# Editing a nanobody against an ISL3 family transposase

The target is an ISL3 family transposase from Lactobacillaceae, possibly a single domain of it. The site is a mostly helical surface that mixes polar, charged and nonpolar side chains.

Target sequence: LNLQSTTYTLSERQKVQLVTMDLNAQYQTFVRRLFPNALIVFDRFHIVQLAGRALDHERLRVLKGINDHHDRNYKVLKSNWRLFHLAENQLETSQVKYYRGLNEYTTAQNVVDLGLKNFPQFAENYQTYQTILTFIRNRDRATLQQLVMNYRPNGTEMDTVMRTIQKNYLGIRNACLYDYSNGPLEGINRKIKELKRSYYGFSNLRHFFIRIKLIPA

Starting nanobody: QVQLQESGGGLVQAGGSLRLSCAASGRTSSLNAMGWFRQAPGKEREFVTAITWVIGITNYADSVKGRFTISRDNAKNTAYLQMNSLKPEDTAVYYCAGSNRFQTLGESSINYWGQGTQVTVSS

Predicted complex (target, then binder):
């Protein structure tokens, strides 16, 4: 490994215990060479973003199939998309408020229930999304394991999210095991960009994020 | 408007097995989890096990882990509790529970209760 363009020696890099990075980063081989003793941990919020997008795309697909824009299902799904992205324990279950599209006072939980009840595939993706939120937020390895074991493809974008989780299982499980904070990553990220250009010739690094945590002695 | 129909309770000797069933009917499209709670005489009702409906995520109380297995048949809207290696301490009224929520273990999240079925484990 040519180290001419770095301020860190191999022995310094060997002390790095943990590296965080985005899922689907094409630079895993480079990071493994740069930090040979580090565990790779994938950014768990990127997983939530992928699952949220898949859920929202299924919502939009359902909306496209509802011709009557005065239909209650259309109004619920159109106007209240943010509710479907909240963790289940954040949905209000007792305090009512007015929902203009429904012309009634009700709870956020009931609005979500209404949006799910007639659309089985959307409801399936909602459960998958909530399961992903649960294992990410609670660092629940058992839930992650069961989700991967039990998931059945249904022909939606959620299938792609689940394949990504399956392919990167160990790095995602590590995200459940380790609590890390944003350290002084800016200088290291700059040096990683320099090394990557020197060794691999990459032209655009704007979406490449890496965080490094030294585990205290 | 979900109704839960329980079956399968009874008397069994210690070390024996029983299988409980709970069939859901009515507006089951909002039913996202099913499970069992139990209440022994003089004790508070306690969580036993639950399963989420679509993915099948299971949770068990520590006291039954390894001995009890929950499963479901989505086509029949029915959950099953296989209870093996039964002990006298498992004696209780077992209540089927249904929830519109996922992954909650507390009674406050339960929307539908069955009538309860007696399980008695003799020494």
């Amino acid at each position: 490994l040519n180290l001419q363009s770095t301020t860190y020696t191999l022995s310094e890099r060997q002390k790095v215990q943990l590296v965080t990075m985005d899922l689907n980063a094409q630079y895993q081989t480079f990071v493994r060479r740069l930090f040979p003793n580090a565990l790779i941990v994938f950014d768990r919020f990127h997983i939530v973003q992928l699952a949220g997008r898949a859920l929202d795309h299924e919502r939009l697909r359902v909306l496209k199939g509802i011709n009557d824009h005065h239909d209650r299902n259309y109004k619920v799904l159109k106007s209240n998309w943010r509710l479907f992205h909240l963790a289940e324990n954040q949905l209000e279950t007792s305090q009512v408020k007015y929902y203009r599209g429904l012309n009634e006072y009700t709870t956020a939980q009931n609005v979500v229930d209404l949006g799910l009840k007639n659309f089985p595939q959307f409801a399936e993706n909602y459960q998958t999304y909530q399961t992903i939120l649960t294992f990410i937020r609670n660092r629940d390895r058992a839930t992650l394991q069961q989700l991967v074991m039990n998931y059945r493809p249904n022909g939606t974008e959620m299938d792609t999210v689940m394949r990504t989780i399956q392919k990167n299982y160990l790095g995602i499980r590590n995200a459940c095991l380790y609590d890390y904070s944003n350290g002084p990553l800016e200088g290291i990220n700059r040096k990683i960009k320099e090394l990557k250009r020197s060794y691999y010739g990459f032209s655009n690094l704007r979406h490449f994020f890496i965080r490094i945590k030294l585990i205290p002695a | 408007q979900v109704q839960l129909q329980e079956s399968g309770g009874g008397l069994v000797q210690a070390g024996g097995s029983l299988r409980l069933s709970c069939a859901a009917s009515g507006r089951t499209s909002s039913l996202n989890a099913m499970g069992w709670f139990r209440q022994a005489p003089g004790k508070e009702r306690e969580f036993v096990t639950a399963i989420t409906w679509v993915i099948g995520i299971t949770n068990y109380a520590d006291s039954v882990k390894g001995r009890f297995t929950i499963s479901r048949d989505n086509a029949k809207n029915t959950a099953y509790l296989q209870m093996n290696s039964l002990k006298p301490e498992d004696t209780a009224v077992y209540y089927c529970a249904g929830s519109n929520r996922f992954q909650t273990l507390g009674e406050s999240s339960i929307n539908y209760w069955g009538q309860g079925t007696q399980v008695t484990v003799s020494s």

Numbering runs sequentially along each chain, without an antibody scheme. Every structure and binding effect here is a computer prediction, not a measurement.

The binder starts out engaging the target mainly through CDR2 (V54 to T58) and CDR3 (R101 to Q103). Each variant is compared with the parent sequence, the best design so far.

## T to Y at position 52, I to N at 57, T to H at 58

Q: What do these edits do to binding?

A: They sharply weaken predicted binding, leaving no reliable placement. In the parent sequence, these CDR2 residues all meet the target: T52 grazes Q127, I57 rests against T131, Q146 and L147, and T58 hydrogen-bonds to Q146. Their separate effects cannot be told apart here.

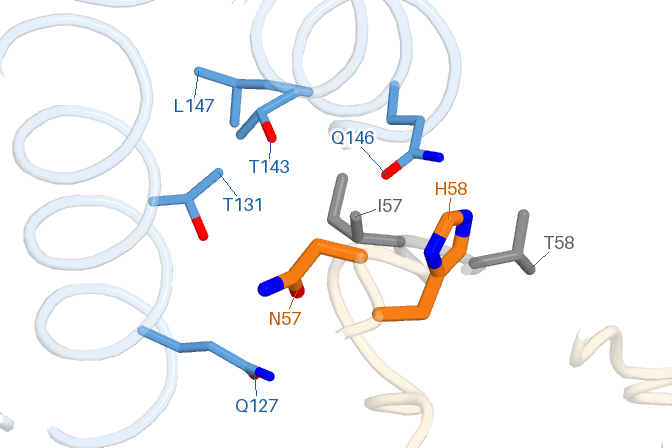
I to N at position 57 and T to H at 58 near target T131, Q146 and L147, with old side chains gray, new ones orange and target residues blue. Each close-up shows one of several predicted models, with close polar atoms joined by dashes; the discussion ignores those that don't recur across predictions.

## I to E at position 57

Q: Is this edit something I'd regret ordering?

A: Probably; predicted binding gets far worse, and the docking becomes uncertain. Glutamate brings a charge where isoleucine covers the target's T131 and L147, and burying it is likely costly.

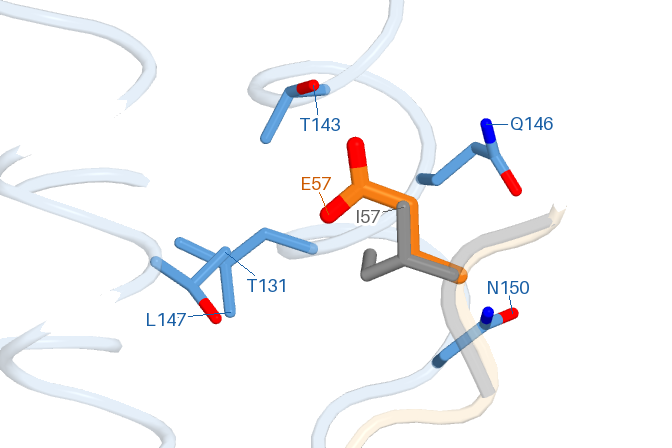
I to E at position 57, overlaid on the parent's pose, near target T131, Q146 and L147.

## I to T at position 57

Q: Does threonine here make a better binder?

A: No, a far worse one is predicted, with no dependable fit. Threonine branches like isoleucine but is shorter and polar, suggesting that this patch needs nonpolar bulk.

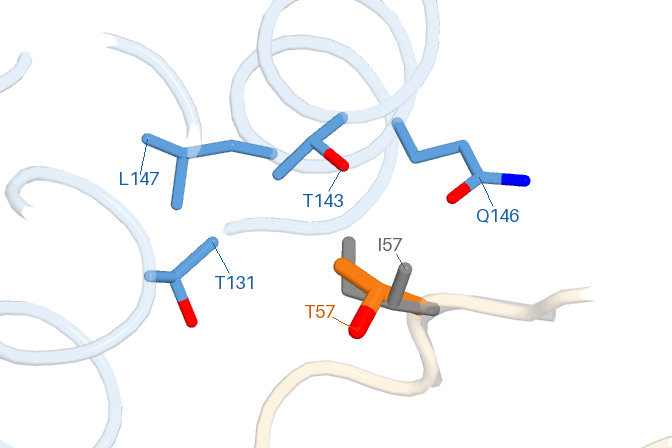
I to T at position 57 near target T131, Q146 and L147.

## S to K at position 29, T to Y at 58, Q to E at 103

Q: Compared with the parent sequence, has binding improved?

A: No, predicted binding declines steeply, and no clear complex emerges. The binder's S29, in CDR1, has no lasting contact, while T58 and Q103 hydrogen-bond to target Q146 and T134, respectively. The new glutamate might repel the target's E88, but that edit is not isolated.

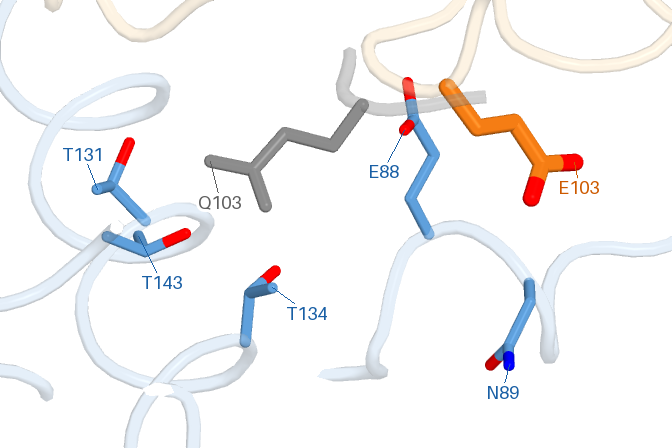
Q to E at position 103, overlaid on the parent's pose, near target E88 and T134.

## I to V at position 55, T to L at 58, F to V at 102

Q: What does this trio do to binding?

A: It greatly weakens modelled binding and leaves the placement in doubt. The binder's I55 lies against target Q127, T128 and L147, and its F102 against target E88, Y126, Q127 and Q130. Both shrink while position 58 loses its hydroxyl, and any of these changes could matter.

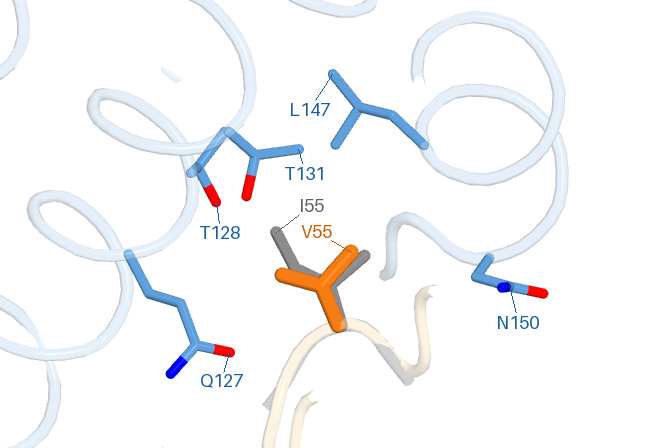
I to V at position 55 near target Q127, T128 and L147.

## T to R at position 58

Q: Would I regret ordering this one, binding-wise?

A: Probably; computed binding is far worse, with no settled arrangement. Threonine hydrogen-bonds to the target's Q146 through both backbone and side chain. Long, charged arginine presumably cannot reproduce that close pairing.

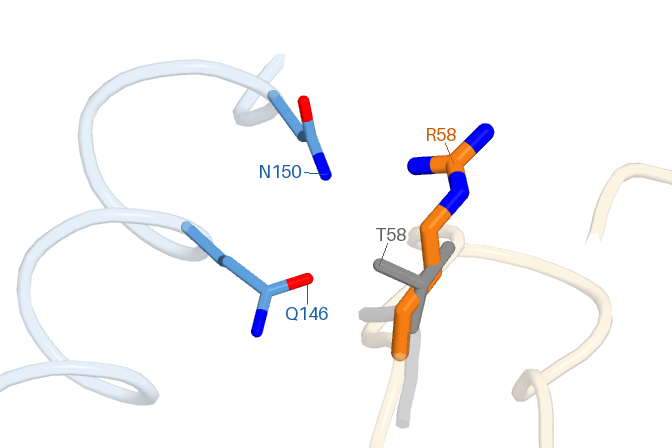
T to R at position 58 near target Q146 and N150.

## T to H at position 52

Q: Does histidine make this nanobody a better binder?

A: No, a much worse one in the prediction, which cannot place it reliably. Threonine only brushes the target's Q127, so the contacts do not explain the loss. A ring may crowd the CDR2 loop.

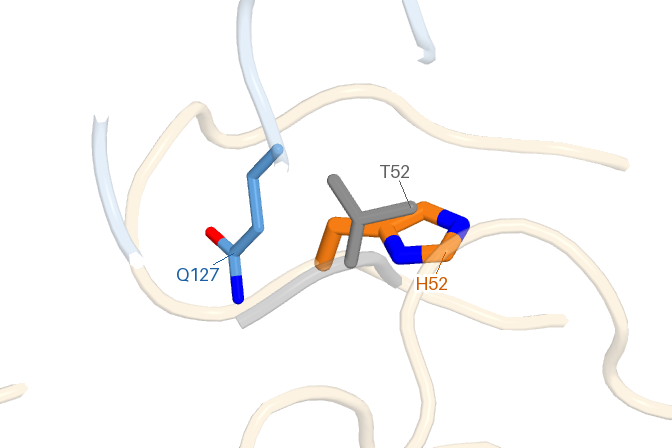
T to H at position 52 near target Q127.

## I to K at position 57

Q: Could you tell me whether the lysine version improves on the parent sequence?

A: No, predicted binding falls heavily, without a convincing fit. Either charge now fares badly beside the target's L147, which points to a need for nonpolar contact.

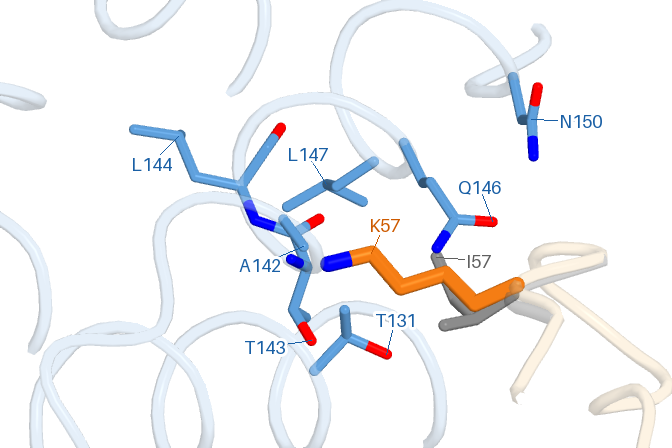
I to K at position 57, overlaid on the parent's pose, near target T131, Q146 and L147.

## F to D at position 102

Q: What does aspartate here do to binding?

A: It severely weakens predicted binding, and the complex becomes uncertain. The edit removes the CDR3 ring lying against target Y126 and Q127 and adds a negative charge near target E88. Both effects plausibly hurt.

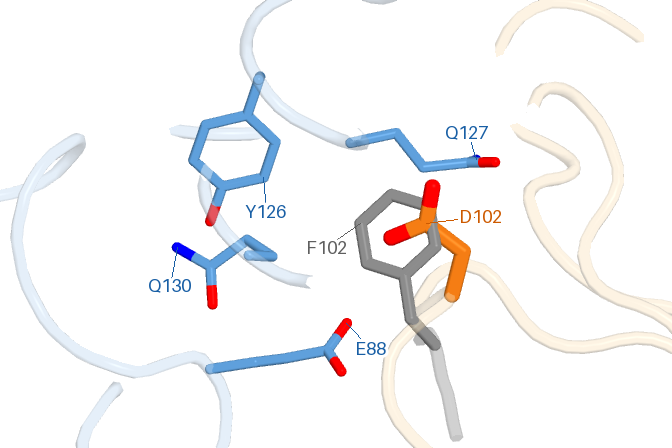
F to D at position 102, overlaid on the parent's pose, near target E88, Y126 and Q127.

## S to T at position 30, N to R at 100, R to K at 101

Q: Are these edits something I'd regret ordering?

A: No, they improve predicted binding, and this variant becomes the parent sequence. In CDR3, N100 only skims the target's E88 and D113, whereas R100 forms a salt bridge with target D113, hydrogen-bonds to N110 and lies along Q109. A long, positive side chain seems well suited to this acidic, polar patch.

The binder's K101 keeps arginine's contact with target E88 and adds hydrogen bonds to the target's Q109 and the backbone of its E88 and L91. In CDR1, T30 gains a faint touch on target D113, while in CDR2, V54 loses contact with target E124. No single edit can take the credit from this variant alone.

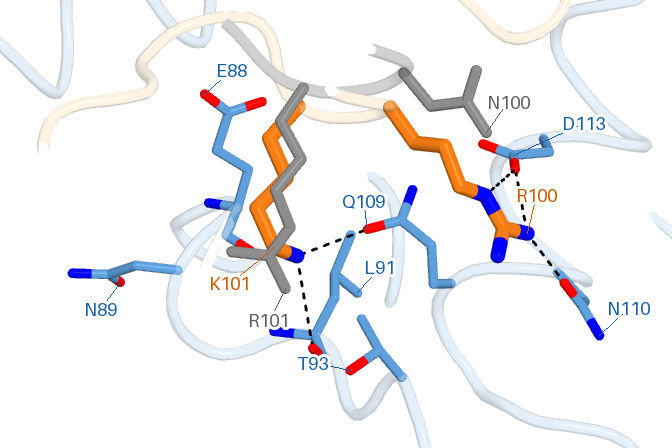
N to R at position 100 and R to K at 101 near target E88, L91, Q109, N110 and D113.

## R to L at position 100

Q: Does leucine here make a better binder?

A: No, a far worse one is predicted. Leucine can form neither the salt bridge to target D113 nor the hydrogen bond to N110, and it finds no stable contact. The binder's K101 also loses its bond to the backbone of target E88. This single edit supports a major role for arginine's charge and reach.

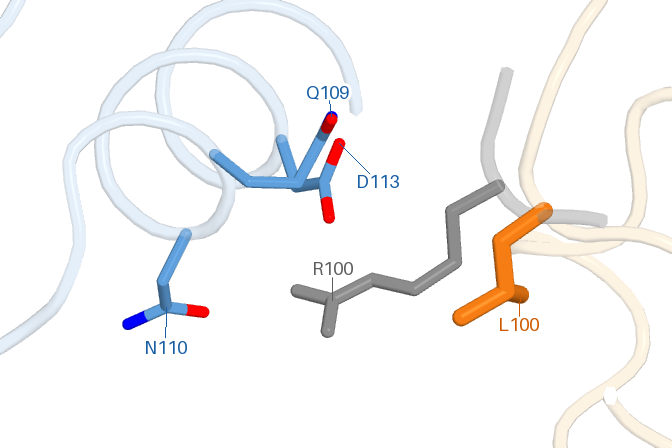
R to L at position 100 near target Q109, N110 and D113.

## I to S at position 55, N to Y at 59, F to L at 102

Q: Against the parent sequence, does this version bind better?

A: No, modelled binding drops sharply, with no trustworthy docking. Serine offers little nonpolar surface to target L147, and leucine offers no ring to target Y126. The binder's N59 has no regular target partner, though its edit could also contribute.

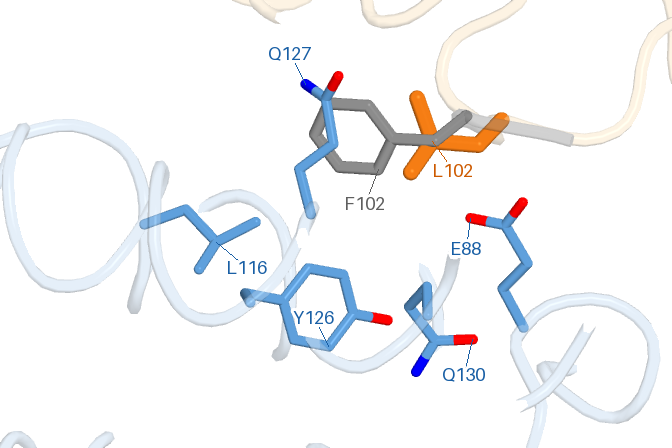
F to L at position 102, overlaid on the parent's pose, near target Y126 and Q127.

## I to V at position 55

Q: What does this edit alone do to binding?

A: It weakens predicted binding. Valine keeps the backbone hydrogen bonds to target Q127 and N150 and still meets L147, but, one carbon smaller, it misses T128. Elsewhere, the binder's V54 regains target E124, while R100 loses its bond to target N110 and K101 its bond to the backbone of target E88. Isoleucine appears to fill this space better.

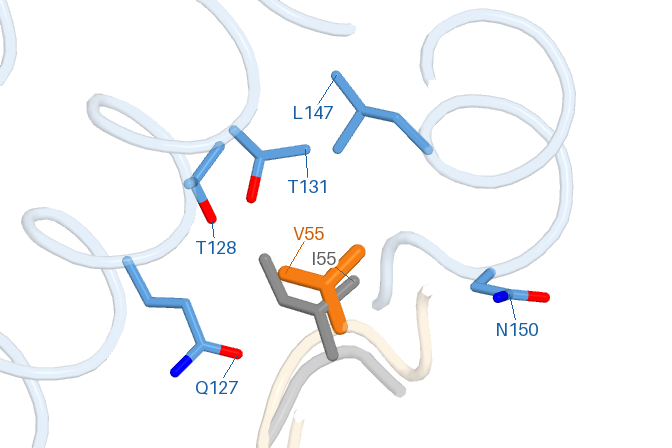
I to V at position 55 near target Q127, T128, L147 and N150.

## T to A at position 52, T to E at 58, F to L at 102

Q: Would I regret ordering this combination?

A: Probably; expected binding is far worse, and the placement is unresolved. In the current parent sequence, T52 hydrogen-bonds to target Q127 and T58 to target Q146. Their hydroxyls vanish along with the binder's F102 ring, so the cause cannot be pinned down.

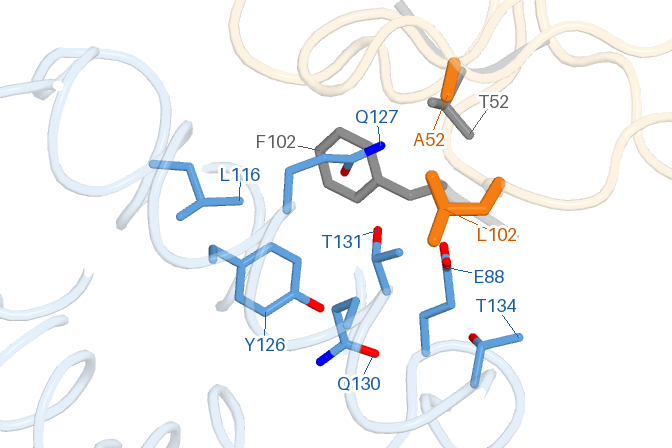
T to A at position 52 and F to L at 102 near target E88, Y126 and Q127.

## T to A at position 52, I to V at 57, R to S at 100

Q: Do these edits make a better binder?

A: No, a much worse one is predicted, lacking a clear fit. Alanine has no hydroxyl for target Q127, valine offers less surface to target T131 and L147, and serine has no charge to pair with target D113. The earlier loss at position 100 makes serine a suspect, though not the only one.

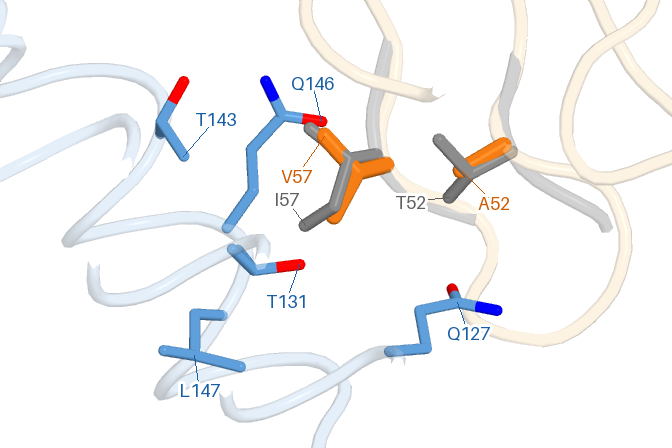
T to A at position 52 and I to V at 57, overlaid on the parent's pose, near target Q127, T131 and L147.

## T to S at position 30, K to S at 101, F to Y at 102

Q: Compared with the parent sequence, has this variant's binding improved?

A: No, computed binding declines greatly, with no reliable complex. The binder's T30 only grazes target D113. Serine at 101 is probably too short for lysine's bonds to target E88, L91 and Q109, and tyrosine's hydroxyl may fit poorly near target Y126. Neither idea is tested alone.

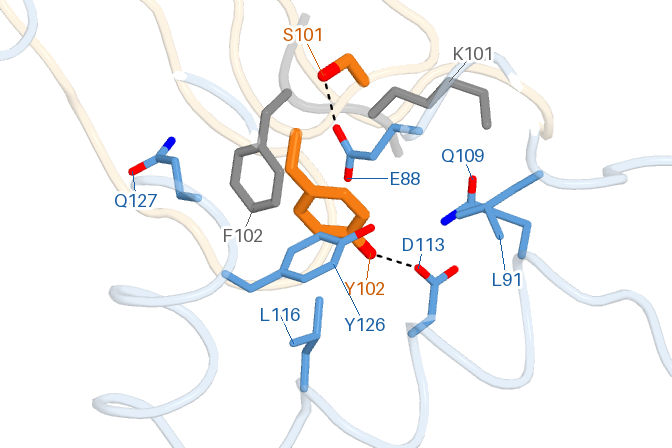
K to S at position 101 and F to Y at 102 near target E88, L91, Q109 and Y126.

## V to F at position 54

Q: What does phenylalanine here do to binding?

A: It strengthens predicted binding, and the edit is kept. In the parent sequence, this CDR2 valine rests only on the target's Q127. Phenylalanine spreads across target A123, E124 and Q127, and its backbone hydrogen-bonds to Q127. The broad ring likely helps by covering more of the helix.

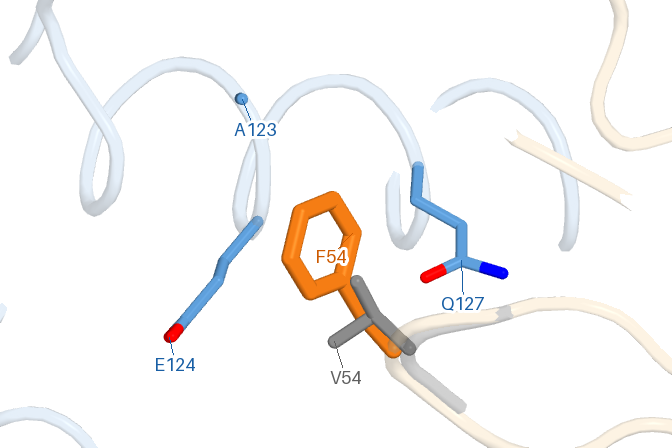
V to F at position 54 near target A123, E124 and Q127.

## What this target wants from a binder

The best design carries S to T at position 30, V to F at 54, N to R at 100 and R to K at 101. It is predicted to bind better than the start, with moderate confidence in its interface.

Final sequence: QVQLQESGGGLVQAGGSLRLSCAASGRTSTLNAMGWFRQAPGKEREFVTAITWFIGITNYADSVKGRFTISRDNAKNTAYLQMNSLKPEDTAVYYCAGSRKFQTLGESSINYWGQGTQVTVSS

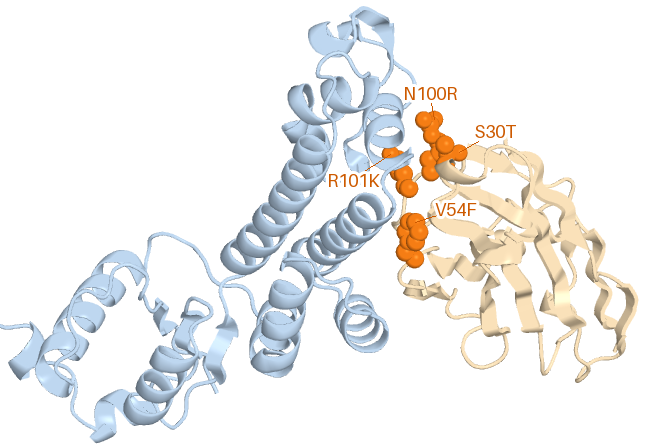
The whole final complex, with the target pale blue, the binder pale orange and side chains that differ from the start as orange spheres.

In CDR2, the predictions favor nonpolar bulk: phenylalanine at 54 over target A123 and E124, isoleucine at 55 against target T128 and L147, and isoleucine at 57 against target T131 and Q146. On either side, they favor compact threonines at 52 and 58, hydrogen-bonded to target Q127 and Q146.

In CDR3, they favor arginine at 100 for target D113 and phenylalanine at 102 for target Y126 and Q127. Lysine at 101, bonded to target E88 and Q109, and glutamine at 103, bonded to target T134, also look worth keeping, though neither is tested alone.

The predictions argue against charged or polar residues at 57, a shorter side chain at 55, bulky replacements at 52 or 58, a nonpolar residue at 100 and an acid at 102.